Q: How does a small protein cover a site where greasy and aromatic side chains lie among charged ones, burying the first kind without stranding the second? The site belongs to an AraC family transcriptional regulator from Draconibacterium orientale, possibly a single domain of it.

The target is: MITNYQRNISLDEVAQYIGMNRSSFCSFYKREKGKTFFTDLNEYRVDCSCMMLRETNIPIADICFAVGFNDVPHFNRTFKKIKGQSPINYRNNSCK

The starting design, a 63-residue minibinder that meets it with two helices, is: SPKIRKIQYFLLAQMMPRVRRIFKKIRKRLKKKSKKKAKRAEEREKEIIRFYKRLLRKLAASQ

Co-folded model of the target and the binder:
Amino acid sequence: MITNYQRNISLDEVAQYIGMNRSSFCSFYKREKGKTFFTDLNEYRVDCSCMMLRETNIPIADICFAVGFNDVPHFNRTFKKIKGQSPINYRNNSCK
Amino acid sequence: SPKIRKIQYFLLAQMMPRVRRIFKKIRKRLKKKSKKKAKRAEEREKEIIRFYKRLLRKLAASQ
């Protein structure tokens, strides 16, 4: 609970929402998706940020926090790892 | 797959309270320095909230 003070989604909150204990949820998620919940969560956050980068002119720092990251350098590294380019380059290349 | 869709809905729905809390802190800090910047931050928050509402509608419509 305290680790979720920043309003980050916790594993416990998601598990409770779907009616499973933590252990069962983790096993279920990995079986269904082939990835851990947290790995998939970061990819999901990056995908949401891609849509915001394309569809809005919101500053990248605001997008970073809006999709659930707490640290812009960390967001940039994670985004580049998943998408192969920085958020600013992604926006510039998708802007037509 | 129904459970995965339920998880996706829950994740999206939780983003809006987060955005409101973050932008409340930003507006509070900016209001001490510039009312113009605080107004722009408010407009950005509204745009982000509209974006999440659109995603939730699309997810609810996809079956």

A: Every structure here is computed, and every verdict on binding comes from a predicted score for the interface, with nothing measured. Each variant is compared with the parent sequence, meaning the best design up to that point.

Q: The binder's R21, in helix 1, has no consistent partner on the target. What comes of R to D at position 21?

A: The score is about level, and the parent sequence stays. Aspartate finds no partner either, which probably explains why reversing the charge matters so little.

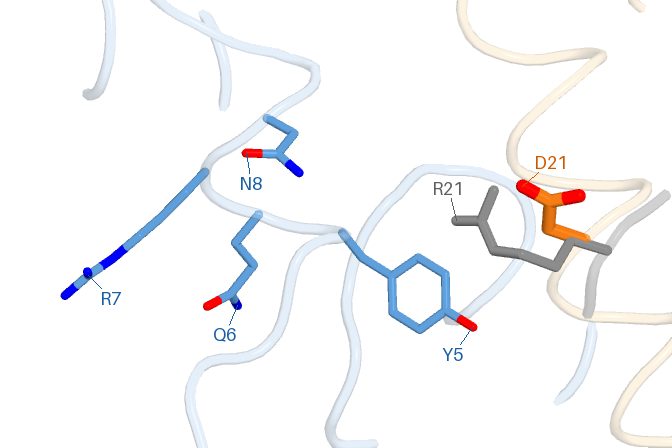
R to D at position 21 near target Y5, Q6, R7 and N8, with the old side chain in gray, the new one in orange and target residues in blue. Throughout, dashed lines are the polar contacts of just the one model drawn; some don't hold up in repeat predictions, and the text doesn't count them.

Q: V19, in the same helix, rests against target A66. What about V to Q at position 19?

A: That variant is far less likely to bind, by the model, and is dropped. It cannot be placed reliably on the target. A long polar amide may be a poor match for a close, nonpolar contact with alanine.

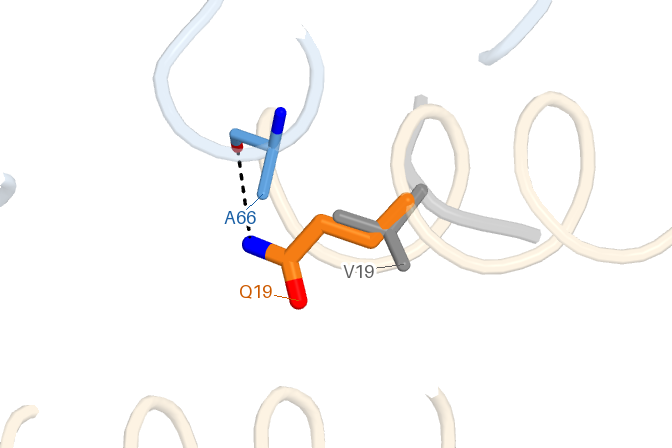
V to Q at position 19, with target A66.

Q: Near the start of helix 1, I4 touches target Y29, E32 and K33. How does I to R at position 4 fare?

A: It brings a large predicted loss, so isoleucine stays. No dependable bound arrangement emerges. Isoleucine plausibly covers the tyrosine ring and the hydrocarbon stems of the charged residues, whereas arginine could bring positive charge close to target K33.

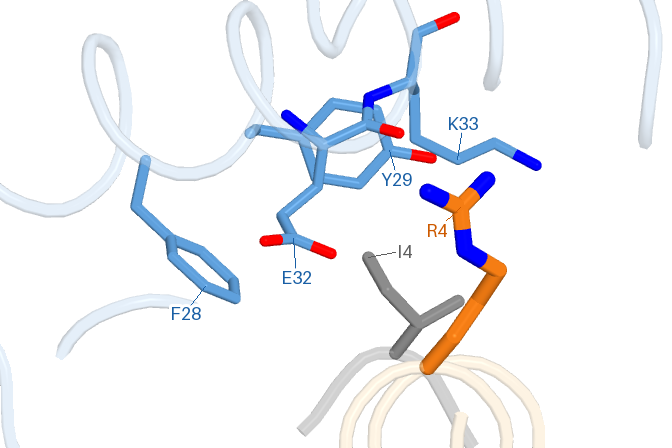
I to R at position 4, overlaid on the earlier design's pose, with target F28, Y29, E32 and K33.

Q: The ring of binder F10 lies against target E13, V14 and Y17. And F to P at position 10?

A: This is expected to be a much weaker binder and is set aside. The model is unsure where it sits. Proline removes the aromatic surface and lacks the backbone NH needed for helical hydrogen bonding, and either could be responsible.

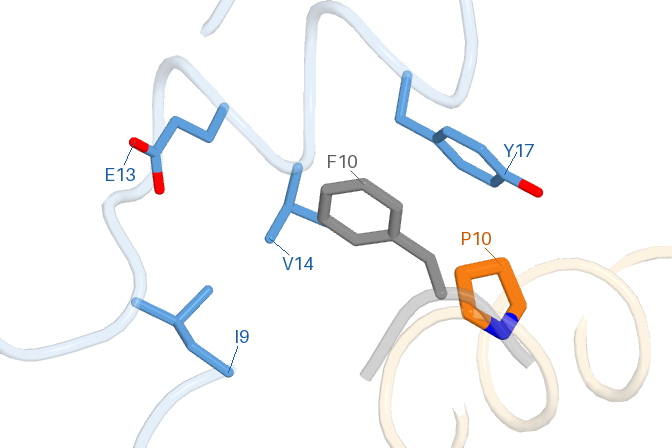
F to P at position 10, with target I9, E13, V14 and Y17.

Q: Binder Q14 makes no regular contact with the target. What does Q to V at position 14 do?

A: The prediction hardly moves, and glutamine is retained. Valine reaches I9 in a target loop, but that small nonpolar contact apparently adds little.

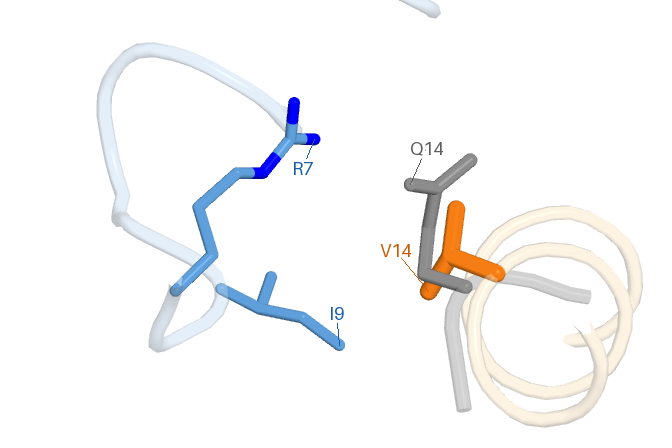
Q to V at position 14, with target R7 and I9.

Q: P17 sits within helix 1, also without a settled partner. What follows from P to T at position 17?

A: The variant is superior by the score and becomes the parent sequence. Threonine has no lasting contact of its own, but binder M15 now meets target Y44. The effect seems indirect: removing proline may let the helix present its other side chains better.

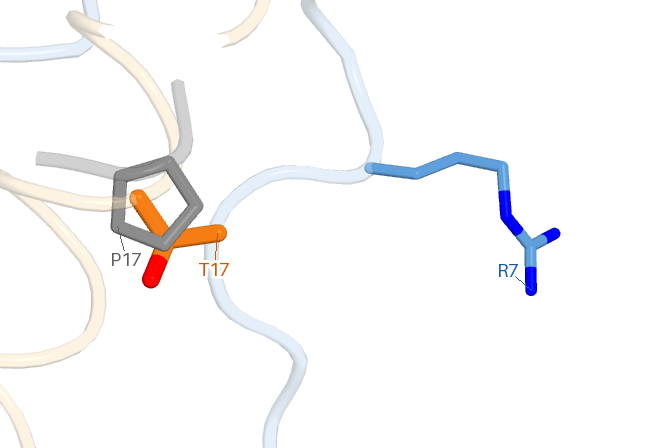
P to T at position 17, with target R7.

Q: With binder M15 against target Y44, what about M to T at position 15?

A: The predicted loss is large, and methionine stays. Threonine only grazes target A66. Binder Q14 gains a hydrogen bond to target E13 but leaves target I9, while binder L11 loses target I9 and F37. A polar side chain branched next to the backbone may disturb how this whole stretch sits.

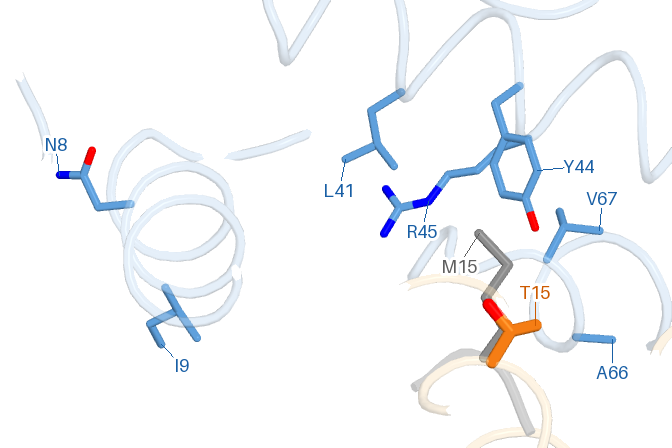
M to T at position 15, with target N8, I9, L41, Y44, R45, A66 and V67.

Q: On helix 2, I48 contacts target I58 and A66. How does I to F at position 48 compare?

A: It is inferior by the score and is not kept. The ring retains both partners and adds target M52, D62 and I63, but binder F23 loses target D62. The extra bulk may displace its neighbor, so touching more residues need not mean a better fit.

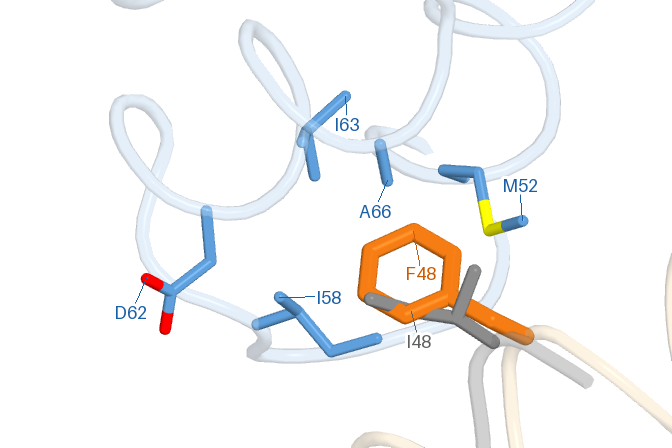
I to F at position 48, with target M52, I58, D62, I63 and A66.

Q: Back on helix 1, L11 nestles among target I9, F37 and L41. What of L to I at position 11?

A: The model makes this variant more likely to bind, and it takes over as the parent sequence. Isoleucine holds those partners and adds target Y44, although binder K6 loses target I18. The two side chains are the same size, so moving the branch probably suits the shape of this hydrophobic patch.

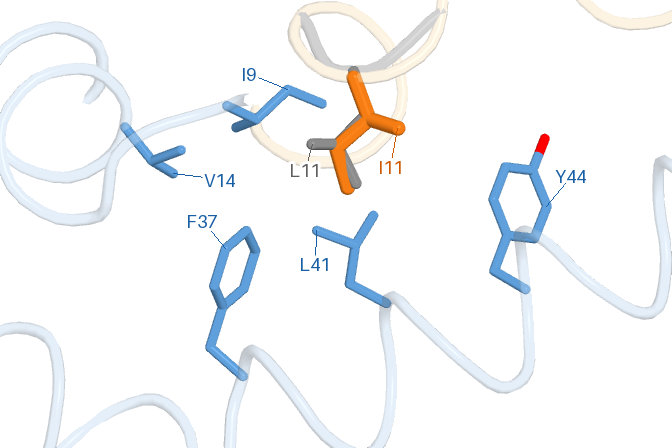
L to I at position 11, with target I9, V14, F37, L41 and Y44.

Q: In this parent sequence, Q14 touches target I9. What happens with Q to K at position 14?

A: There is no clear predicted gain or loss, so it is not adopted. Lysine keeps that contact and forms a salt bridge with target E13. The attraction may be offset by the cost of drawing both charges away from water.

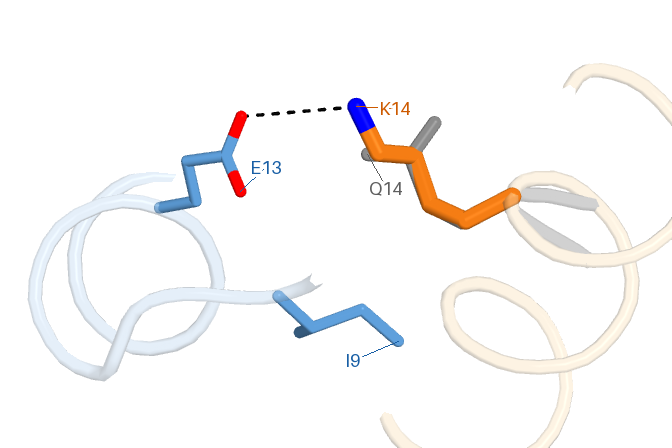
Q to K at position 14, with target I9 and E13.

Q: Q8, also in helix 1, has no persistent target contact. And Q to R at position 8?

A: The two are comparable by the score, and glutamine remains. Arginine pairs with target D40 and leans on target Y44, but it also approaches the positive charge of target K33. These effects may cancel.

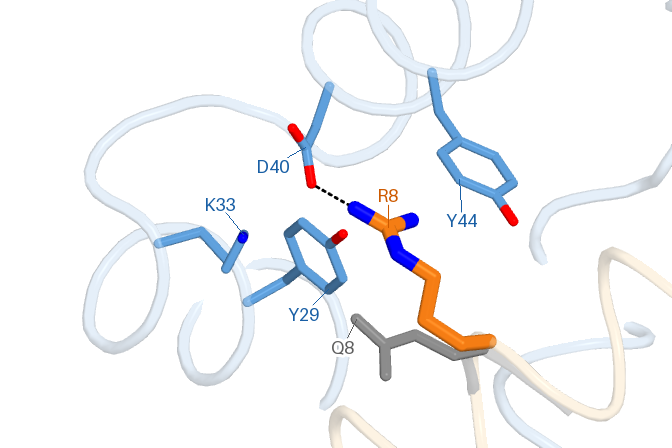
Q to R at position 8, with target Y29, K33, D40 and Y44.

Q: Farther along that helix, F23 lies against target D62. How does F to N at position 23 turn out?

A: A weaker binder is expected, so phenylalanine is kept. Asparagine does not engage the target consistently, and binder I22 loses target F65. The large ring may help seat its neighbor as well as making its own contact.

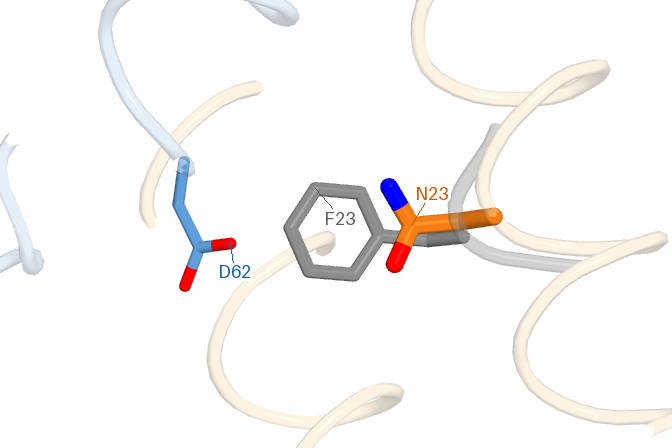
F to N at position 23, with target D62.

Q: Binder K3 rests on target F28. What about K to Q at position 3?

A: It is about as likely to bind, by the model, and the parent sequence stands. Glutamine still meets that ring, and binder K6 regains target I18. The positive charge at position 3 seems dispensable.

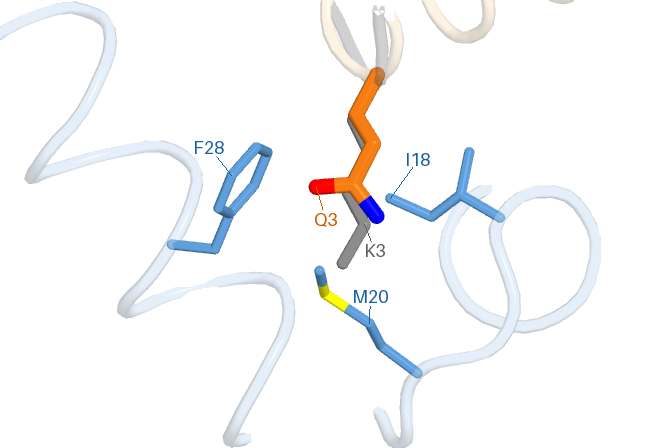
K to Q at position 3, with target I18, M20 and F28.

Q: Binder M15 now reaches target Y44, R45 and V67. What does M to A at position 15 give?

A: The score is essentially unchanged, and methionine is retained. Alanine just brushes target A66, while binder K6 picks up target I18. Lost length alone therefore seems unable to explain the threonine result. Polarity or branching is a likelier cause, although the two replacements occur in different parent sequences.

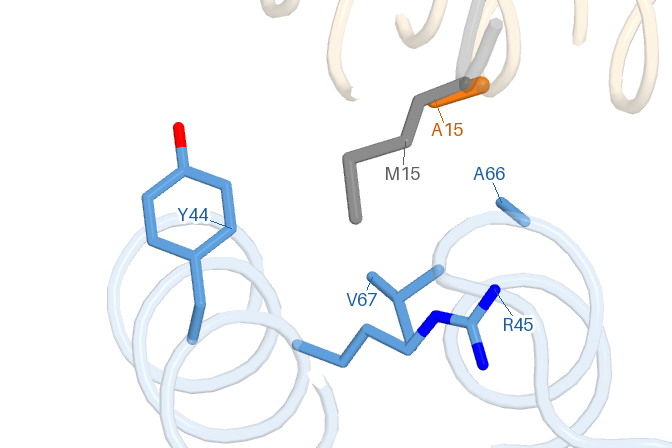
M to A at position 15, with target Y44, R45, A66 and V67.

Q: Returning to binder F23 and its contact with target D62, what about F to T at position 23?

A: That is a predicted loss, and it is not carried forward. Threonine has no stable partner, and binder I22 again parts from target F65. New contacts from binder R21 to target Y5 and from binder R44 to target I58 apparently do not compensate. Both small polar replacements suggest a need for bulk or nonpolar surface here.

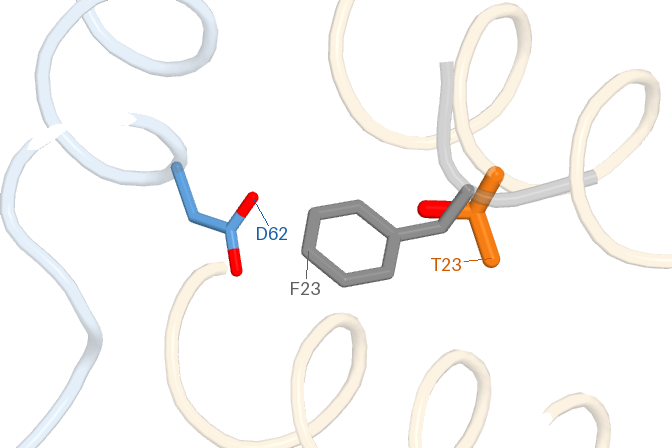
F to T at position 23, with target D62.

Q: Where binder K3 meets target F28, how does K to L at position 3 do?

A: Predicted binding is much the same, so lysine stays. Leucine touches the same ring, and binder K6 recovers target I18. With charged, polar and greasy side chains faring alike, this position looks permissive.

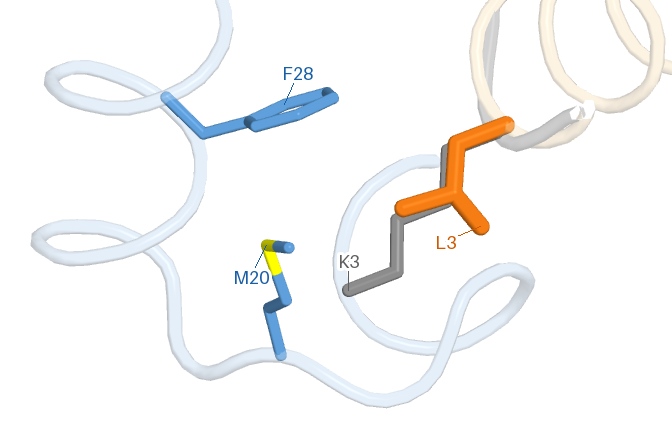
K to L at position 3, with target M20 and F28.

Q: Binder V19 still sits against target A66. What comes of V to I at position 19?

A: The variant is far inferior by the score and is discarded. Isoleucine touches the same alanine, so the contacts do not explain the drop. Since glutamine is also larger than valine, one inference is that space here is very tight.

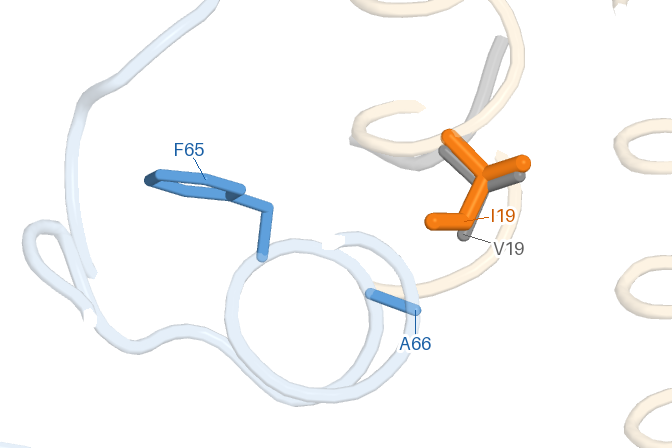
V to I at position 19, with target F65 and A66.

Q: On helix 2, E47 lies along target loop residues T56 and I58. And E to D at position 47?

A: Binding is less likely, by the model, and glutamate stays. Aspartate makes only glancing contact with target I58. The charge is the same, so the missing methylene and shorter reach probably matter.

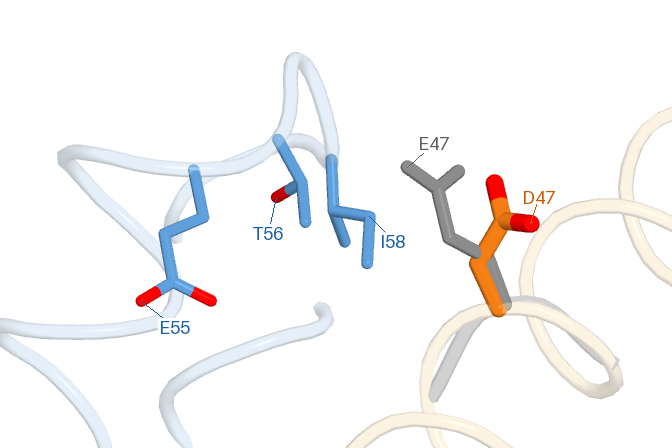
E to D at position 47, with target E55, T56 and I58.

Q: One helical turn along, binder F51 covers target C48, M51 and M52. What about F to I at position 51?

A: It yields a predicted gain and becomes the parent sequence. Isoleucine keeps both methionines, binder Y52 takes up the contact with target C48, and binder R44 reaches target I58. A smaller hydrophobic side chain may let helix 2 settle more snugly.

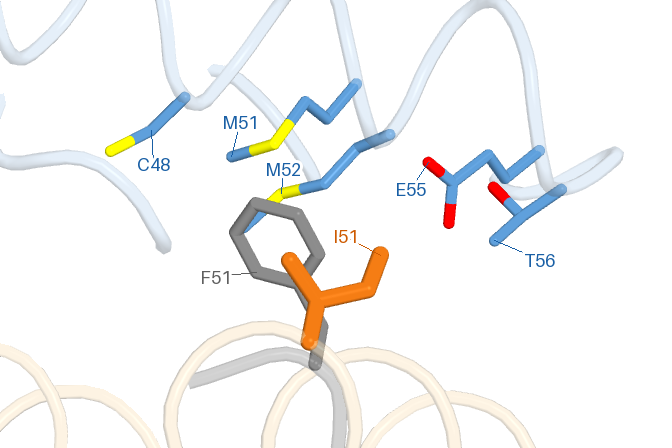
F to I at position 51, with target C48, M51, M52, E55 and T56.

Q: Which design comes out best overall?

A: The one combining P to T at position 17, L to I at position 11 and F to I at position 51. It is far superior to the starting design by the score, and its interface is predicted with confidence.

Its sequence is: SPKIRKIQYFILAQMMTRVRRIFKKIRKRLKKKSKKKAKRAEEREKEIIRIYKRLLRKLAASQ

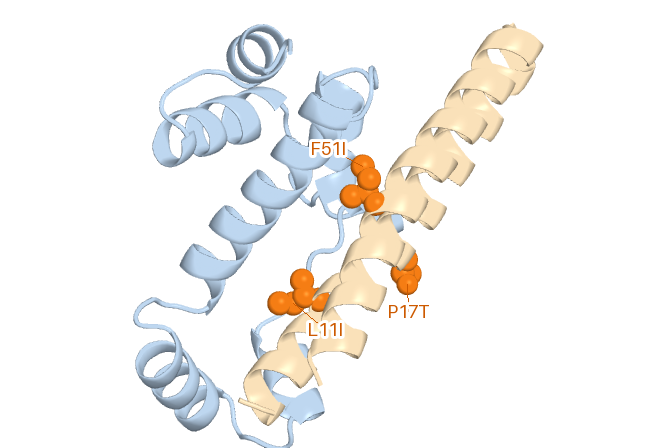
The whole final complex, with the target in pale blue, the binder in pale orange and the side chains that differ from the start as orange spheres.

Q: What does this target want from a binder?

A: The predictions favor a closely fitted, largely nonpolar face across both helices. On helix 1, that means isoleucine at 4 against target Y29, phenylalanine at 10 against target V14 and Y17, and isoleucine at 11 among target I9, F37, L41 and Y44. Farther along, they favor a compact valine at 19 against target A66 and a large ring at 23. On helix 2, they prefer glutamate's reach at 47, and isoleucine over phenylalanine at 48 and 51, around target M51, M52 and I58.

The modelled interface also includes nonpolar contacts from binder I7, hydrogen bonds from binder R18 and Y52 to the target backbone, and salt bridges from binder R44 and R54 to target D62 and E55, respectively. No variant tests their importance.

Binder positions 3, 8, 14 and 21 tolerate the replacements tried, and added salt bridges bring no clear benefit. Position 15 accepts methionine or alanine. The predictions argue against proline within helix 1, arginine at 4, threonine at 15, small polar residues at 23 and side chains larger than valine at 19.